Designing a minibinder against the bacterial ribonuclease VapC

Target sequence: MVLVDTSIWIDFLQHPASQHADRLEDLIREHNRATVCGIILQEVLQGIRDRRSYTAAKERLTNLPYLDMNMQVYLEAASLYRSLRAQGITVPSADTSIAALAILNRIPLYTRDRHFGVIAELGGLVLYS

Starting binder sequence: SLEEVGEKYKKLLQEAKSEEEYEKIREKFKKALKEELERELEEIDRRGRGDDEGDEERRDLIKEYARVKLLVLALDAAQHRIREREERQ

A model of the two together, with the target as the first chain:
Amino acid sequence: MVLVDTSIWIDFLQHPASQHADRLEDLIREHNRATVCGIILQEVLQGIRDRRSYTAAKERLTNLPYLDMNMQVYLEAASLYRSLRAQGITVPSADTSIAALAILNRIPLYTRDRHFGVIAELGGLVLYS
Amino acid sequence: SLEEVGEKYKKLLQEAKSEEEYEKIREKFKKALKEELERELEEIDRRGRGDDEGDEERRDLIKEYARVKLLVLALDAAQHRIREREERQ
Repeated sequence: MVLVDTSIWIDFLQHPASQHADRLEDLIREHNRATVCGIILQEVLQGIRDRRSYTAAKERLTNLPYLDMNMQVYLEAASLYRSLRAQGITVPSADTSIAALAILNRIPLYTRDRHFGVIAELGGLVLYS
Repeated sequence: SLEEVGEKYKKLLQEAKSEEEYEKIREKFKKALKEELERELEEIDRRGRGDDEGDEERRDLIKEYARVKLLVLALDAAQHRIREREERQ
């Protein structure tokens, strides 16, 4: 299983003929290995203005395996955020929440957002390659 | 058109009778859809439209390409369920 970040979904929608889009398609096609969470669903869908594109994305994304947030995920997210702040680094709260979810579920995160590279340097987060 | 390629291959994929046939058609779909996108983009360029209308046409085409890919990805999930039923026999 791979948690697929907002940046990969946006890349698929904006550059659907790209190598990254092909890799995402393969993850979904080969044993449904792509997962999402609520933050990712919201960030992707809220950015789609075209009605036909919104409907298609909503249908596909809501039929993927879904990972719920819980108290332990947010506690881990807070710990990650505090560790980065102790080093003088600030990343969005959404990014630490997504990273915490991947860590606690022991799955890699597929992303193009450099913030997750910084988070991965703390250890625990595995980036999909 | 991209929509016509999508409809053609959706029907072929739904009618596939084996995993091997499904995968063969799926690879053909990937190539056919990409080739159709390239053909339609070249047509926009051939008409010489370097203005806002040409840019909008390219954006709409990219959106349609993404939409067709999402549609076919839904069929892959349905195909997995069919194979699981057959394997339980």

Binding was never measured: every structure and outcome here is a computer prediction.

1. Does a mutant with alanine in place of Arg67 and isoleucine in place of Leu70, both in helix 3, outperform the starting binder, our first template? No, it is predicted to underperform. In the template, Arg67 lies against the target's Arg52 and Ala56, and Leu70 against its Phe12, Ala56, Ala57 and Arg60. The mutant cannot be placed reliably on the target. Shortening one side chain and reshaping the other may spoil the fit, but their effects cannot be separated.

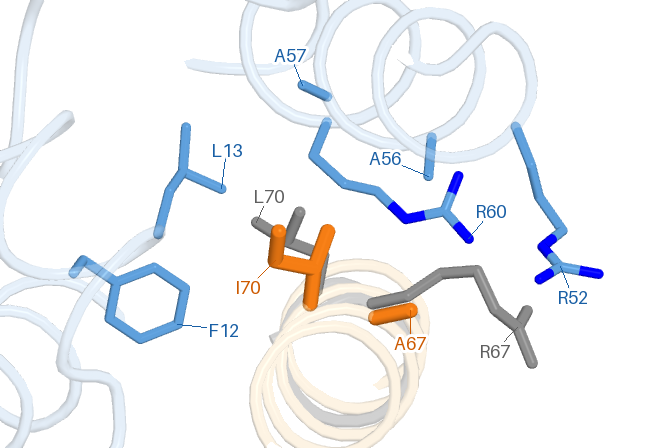
Alanine at 67 and isoleucine at 70 near the target's Phe12, Arg52, Ala56 and Arg60, with old side chains gray, new ones orange and target residues blue. These views use one predicted model apiece and draw its polar contacts as dashes; a bond that most other predictions lack is treated as absent in the text.

2. Could tryptophan in place of Arg26 (helix 2) and arginine in place of His80 (helix 3) cost the binder some grip? No, the predicted grip tightens greatly, and this mutant becomes the template. Arg26 formed a salt bridge with the target's Glu25 but sat beside its positive Arg29. Trp26 rests against both and hydrogen bonds to Glu25, plausibly relieving repulsion while burying more surface. Arg80 keeps the histidine's hydrogen bond to the Arg29 backbone, though it loses the target's His31 and brings a like charge near Arg29. Neither mutation can be credited alone.

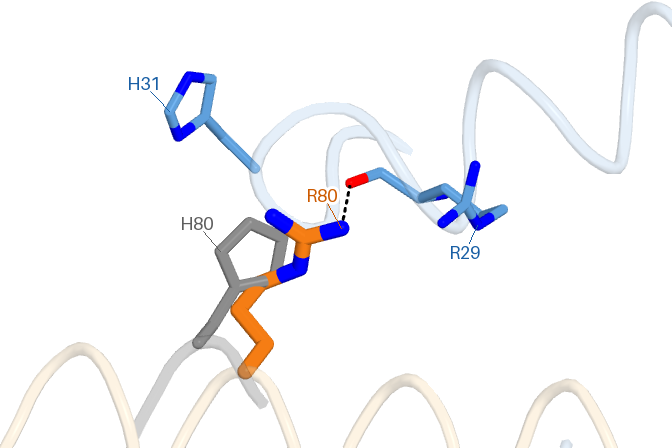
Arginine in place of His80, with the target's Arg29 and His31.

3. How should a mutant with arginine in place of Gln14, tyrosine in place of Leu37, arginine in place of Lys69 and glutamine in place of Ala77 rank against the template? Above it in predicted binding, so all four mutations are carried forward. In helix 3, Arg69 preserves the lysine's salt bridges to the target's Asp22 and Glu25 and its contact with Phe12, and adds Ala21. Gln77 hydrogen bonds to the target's Arg60 and the backbone of Asn63, where alanine only grazed Arg60. The binder's Arg14 (helix 1) and Tyr37 (helix 2) make no lasting contact, so helix 3 is the likelier source of the gain.

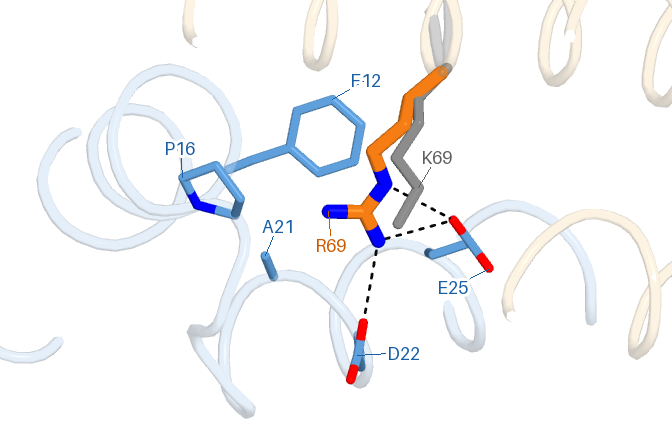
Arginine in place of Lys69, with the target's Phe12, Pro16, Ala21, Asp22 and Glu25.

4. How would binding shift with leucine in place of Tyr37 and valine in place of Asp76? It is predicted to weaken sharply, and the template stays. Asp76, in helix 3, forms a salt bridge with the target's Arg29, which valine cannot do, and no dependable binding arrangement emerges. Earlier templates docked with Leu37, so valine is the stronger suspect.

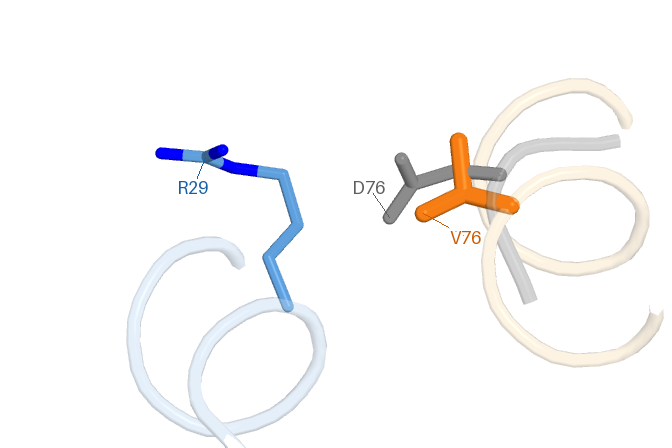
Valine in place of Asp76, with the target's Arg29.

5. In short, what is the expected effect of valine in place of Tyr65, in helix 3? It is expected to diminish binding greatly, so it is not kept. The tyrosine lies against the target's Pro16, and aromatic rings stack well on proline. With the smaller valine, the binder docks differently and position 65 meets the target's Asp50 instead. The ring may help fix the binder's orientation.

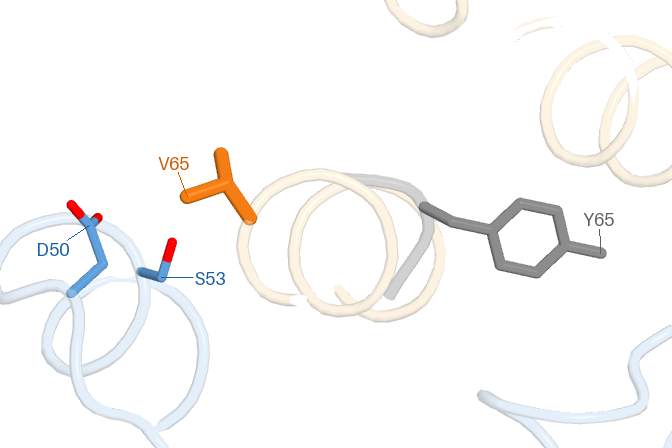
Valine in place of Tyr65, with the old binder overlaid on the new pose and the target's Asp50 and Ser53.

6. Is it true that the template binds about as well as a mutant with glutamate in place of Tyr22, glutamine in place of Lys63, tryptophan in place of Arg67 and leucine in place of Arg81? No, the mutant is predicted to bind far worse and is dropped. It finds no convincing position on the target. Three of the replaced residues only brushed the surface, but Arg67 by now forms a salt bridge with the target's Asp50 and a hydrogen bond to Ser53. Losing these is a plausible cause, though not an isolated one.

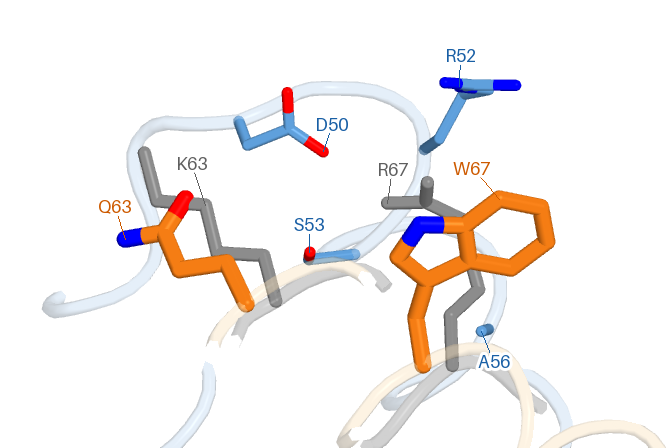
Tryptophan at 67 and glutamine at 63, with the target's Asp50, Arg52, Ser53 and Ala56.

7. Does a mutant with tyrosine in place of Glu23, isoleucine in place of Lys34, isoleucine in place of Arg67 and histidine in place of Arg69 outperform the template? No, it is predicted to underperform badly, and the template stands. Lys34 hardly reached the target, but the others made salt bridges: Glu23 to the target's Arg29, Arg67 to Asp50, and Arg69 to Asp22 and Glu25. Removing so much charge pairing at once may explain why the docking becomes uncertain.

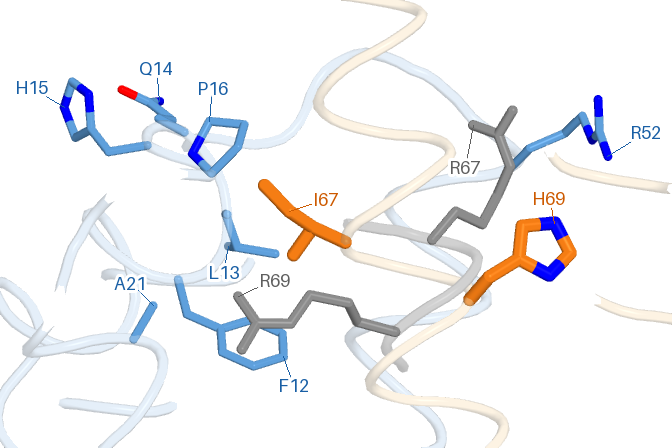
Isoleucine at 67 and histidine at 69, overlaid on the earlier design's pose, with target residues including Phe12, Pro16, Ala21 and Arg52.

8. Could leucine in place of Asp76 cost the binder some grip? Yes, the predicted grip loosens severely, and aspartate stays. As in the valine mutant, no reliable complex emerges, this time from a single mutation. A hydrocarbon side chain apparently cannot stand in for the carboxylate that pairs with the target's Arg29.

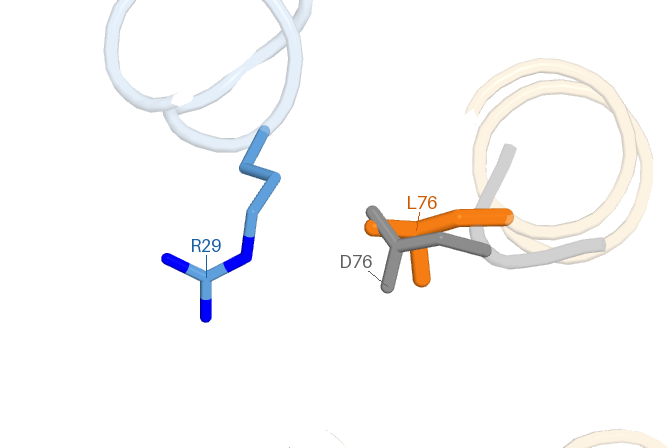
Leucine in place of Asp76, with the target's Arg29.

9. How should a mutant with tyrosine in place of Trp26 and histidine in place of Glu38, both in helix 2, be ranked? Far below the template in predicted binding, so it is set aside. The binder sits differently, and Tyr26 still touches the target's Arg29 but loses Glu25. Position 38 has no lasting target contact either way, which points tentatively to the smaller ring at 26.

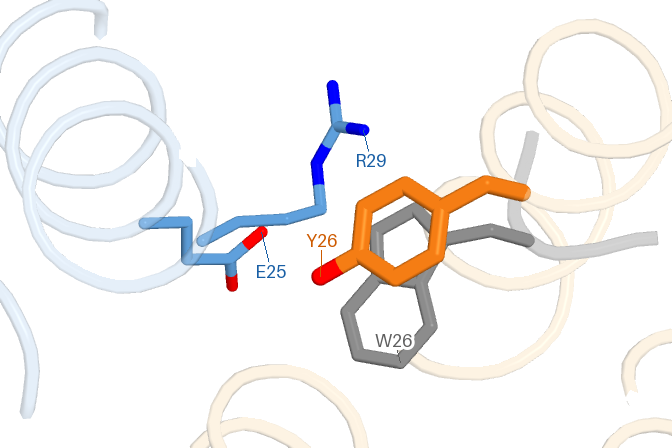
Tyrosine in place of Trp26, with the target's Glu25 and Arg29.

10. How would binding shift with alanine in place of Glu3, in helix 1? It is predicted to stay about the same, and the template is retained. Glu3 only skims the target's Arg52 in this template, and alanine makes no regular contact. Such a marginal charge pair seems to contribute little.

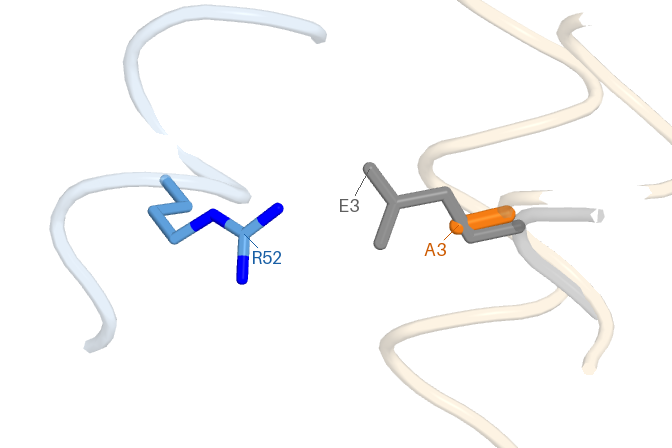
Alanine in place of Glu3, with the target's Arg52.

11. What is the expected effect of alanine in place of Glu3 together with proline in place of Leu73? Binding is expected to fall steeply, and neither is kept. Leu73, in helix 3, nestles among the target's Phe12, Glu25, Ile28 and Arg29, and has a backbone hydrogen bond with Arg60. Proline touches only Arg60, and the binder's Asp76 loses Arg29. Since Ala3 alone was neutral, proline is the likely cause: it removes a well-fitted side chain and tends to bend helices.

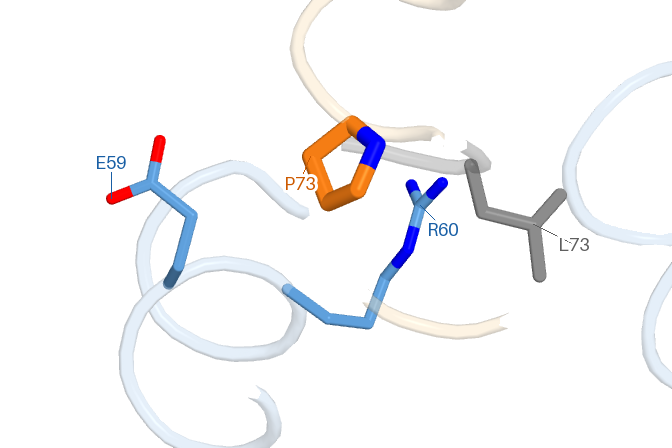
Proline in place of Leu73, with the old binder overlaid on the new pose and the target's Glu59 and Arg60.

12. Is it true that a mutant with isoleucine in place of Tyr65 binds about as well as the template? No, it is predicted to bind far worse, and tyrosine remains. As with valine, the binder reorients and position 65 leaves the target's Pro16 for Asp50. Hydrophobicity alone seems insufficient here; both replacements lack the flat ring and branch close to the backbone, which helices disfavor.

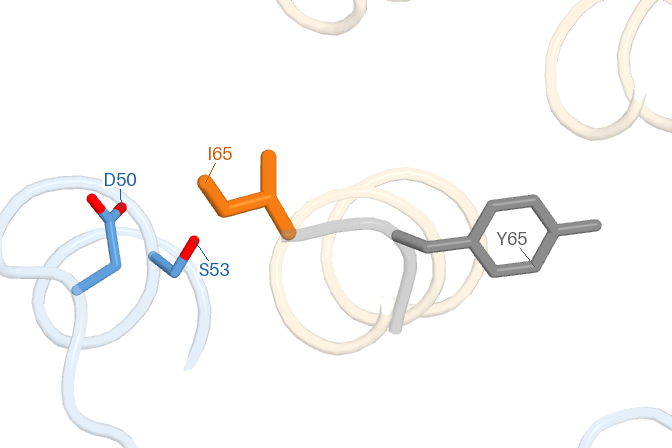
Isoleucine in place of Tyr65, with the old binder overlaid on the new pose and the target's Asp50 and Ser53.

13. Does a mutant with tyrosine in place of Trp26 and phenylalanine in place of Ile62 outperform the template? No, its predicted binding is much poorer, and it is discarded. Tyr26 hydrogen bonds to the target's Glu25 this time and touches Arg29, but no longer lies against Glu25. In helix 3, Phe62 keeps the target's Pro16 and loses its Gln14. Either could matter, though both Tyr26 mutants faring poorly suggests that tryptophan's broader ring is useful.

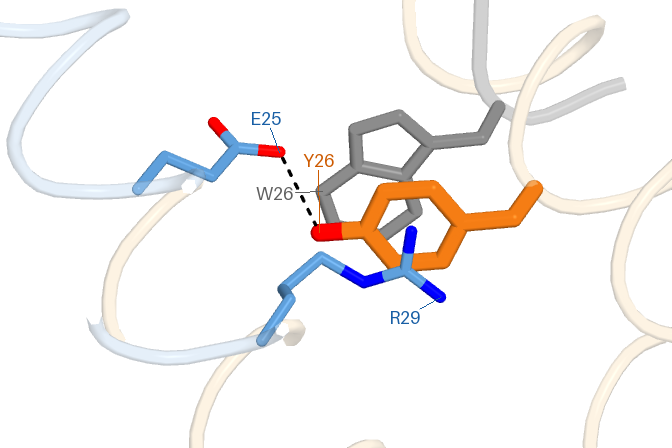
Tyrosine in place of Trp26, with the target's Glu25 and Arg29.

14. Could glutamate in place of Asp76 cost the binder some grip? Yes, the predicted grip loosens greatly, so the template is unchanged. Despite its matching charge, glutamate only grazes the target's Arg29. The binder's Arg67 also loses its salt bridge to Asp50, and Leu73 its backbone hydrogen bond with Arg60. Taken with valine and leucine, this suggests that position 76 needs aspartate's length as well as its charge.

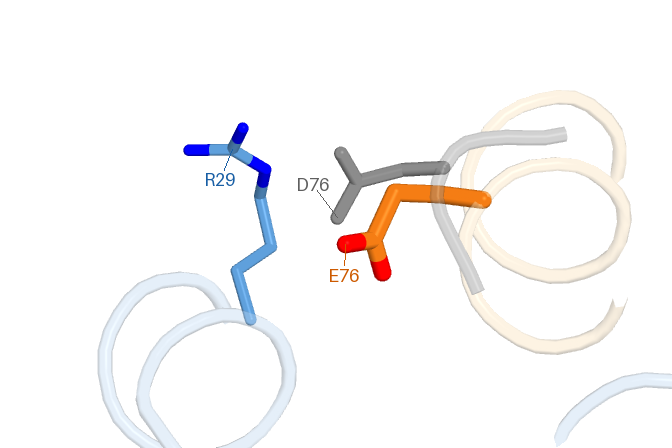
Glutamate in place of Asp76, with the target's Arg29.

15. How should a mutant with tyrosine in place of Lys34, tryptophan in place of Tyr37, tryptophan in place of Leu70 and isoleucine in place of Gln77 be ranked? Far below the template in predicted binding, so none is adopted. Tyr34 reaches the target's Ala17, and Trp37 its Gln14 and Pro16, but the binder shifts. Trp70 keeps Phe12 and trades Ala56, Ala57 and Arg60 for Pro16. Ile77 loses the glutamine's hydrogen bonds, and Arg67 parts from the target's Asp50. The added bulk may push the binder out of place.

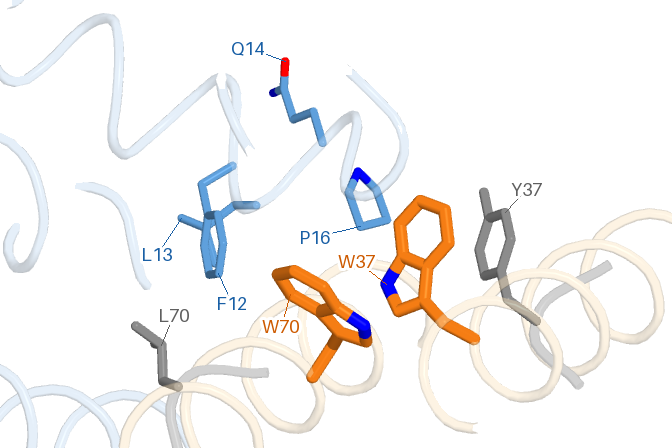
Tryptophans at 70 and 37, with the old binder overlaid on the new pose and the target's Phe12, Leu13, Gln14 and Pro16.

16. How would binding shift with alanine in place of Arg67 alone? It is predicted to weaken greatly, and arginine stays. Alanine cannot keep the bonds to the target's Asp50 and Ser53, and the binder adopts another orientation, with position 67 against Phe12, Leu13 and Pro16. Arginine therefore seems to anchor the binder despite the nearby positive charge of the target's Arg52, in keeping with every earlier mutant that replaced it.

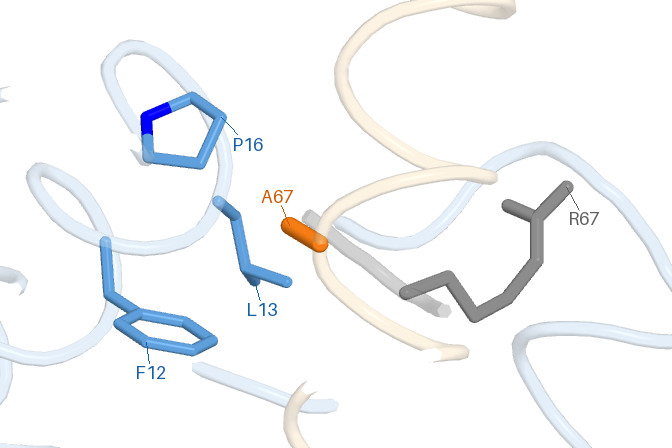
Alanine in place of Arg67, with the old binder overlaid on the new pose and the target's Phe12, Leu13 and Pro16.

17. What is the expected effect of tryptophan in place of Tyr37 and lysine in place of Gln77? Binding is expected to drop sharply, and the template holds. Trp37 touches the target's Pro16, while Lys77 gives up the hydrogen bonds to Arg60 and Asn63 and lands near the positive Arg29. The binder slips, and Arg67 again loses Asp50. Both Trp37 mutants also lack Gln77, so the blame cannot be divided.

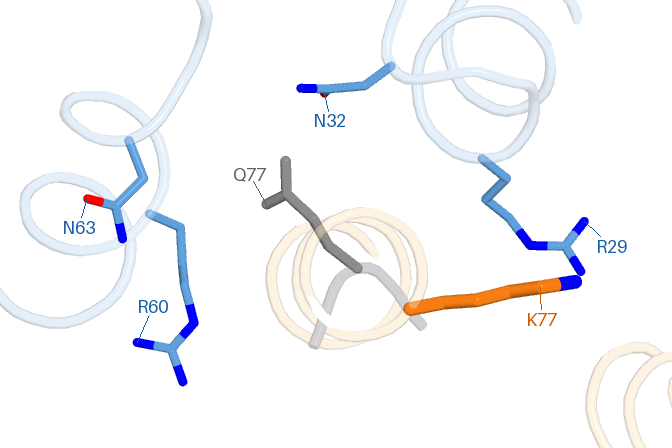
Lysine in place of Gln77, with the target's Arg29, Asn32, Arg60 and Asn63.

18. Is it true that a mutant with leucine in place of Arg81, in helix 3, binds about as well as the template? No, it is predicted to bind better, and it becomes the template. Arg81 only brushed the target's Asn63 and leucine makes no lasting contact, so the contacts do not explain the gain. Mutant 6 also carried this leucine, and probably suffered from its other mutations.

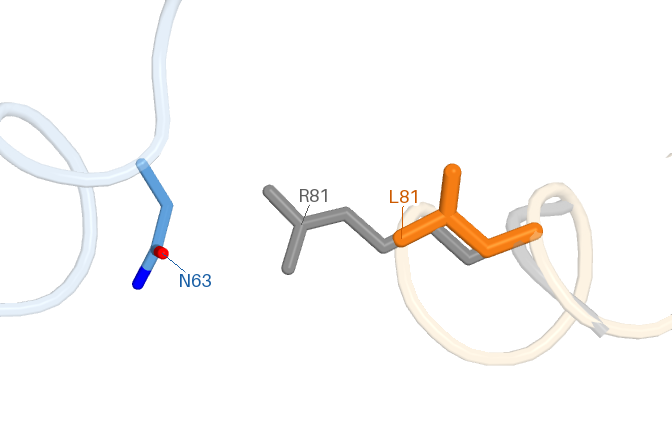
Leucine in place of Arg81, with the target's Asn63.

Mutant 18 is the best design overall, predicted to bind far better than the starting binder, with a confidently modelled interface. It carries Arg14, Trp26, Tyr37, Arg69, Gln77, Arg80 and Leu81.

Final binder sequence: SLEEVGEKYKKLLREAKSEEEYEKIWEKFKKALKEEYERELEEIDRRGRGDDEGDEERRDLIKEYARVRLLVLALDQAQRLIREREERQ

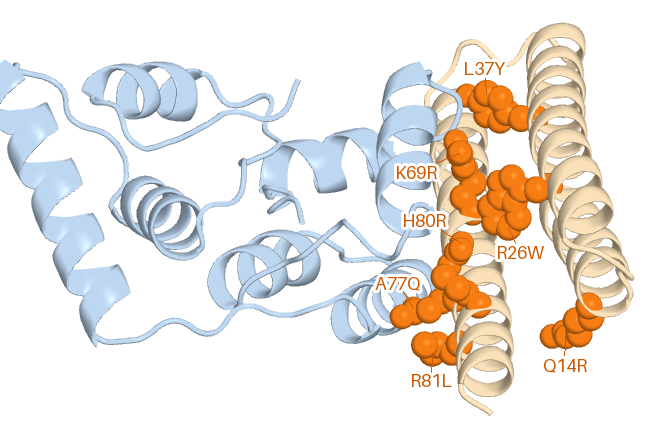
The whole final complex, with the target pale blue, the binder pale orange and side chains that differ from the start as orange spheres.

What does this target want from a binder? The predictions favor an interface carried mainly by helix 3. They favor leucines at 70 and 73 for the target surface around Phe12, Ile28, Ala56 and Ala57, and tyrosine at 65 against its Pro16. Around these they favor well-placed charges: the binder's Arg67 for Asp50, Arg69 for Asp22 and Glu25, and Asp76 for Arg29. Trp26 across the target's Glu25 and Arg29, and Gln77 bonding to its Arg60 and Asn63, also appear helpful, though neither was tested alone.

The predictions disfavor valine or isoleucine at 65, removing Arg67, proline at 73 and replacing Asp76, even with glutamate. Mutants with tryptophan at 37 or 70, tyrosine at 26, or lysine or isoleucine at 77 also fare poorly, though always alongside other mutations. The peripheral positions 3 and 81 appear able to do without their charges.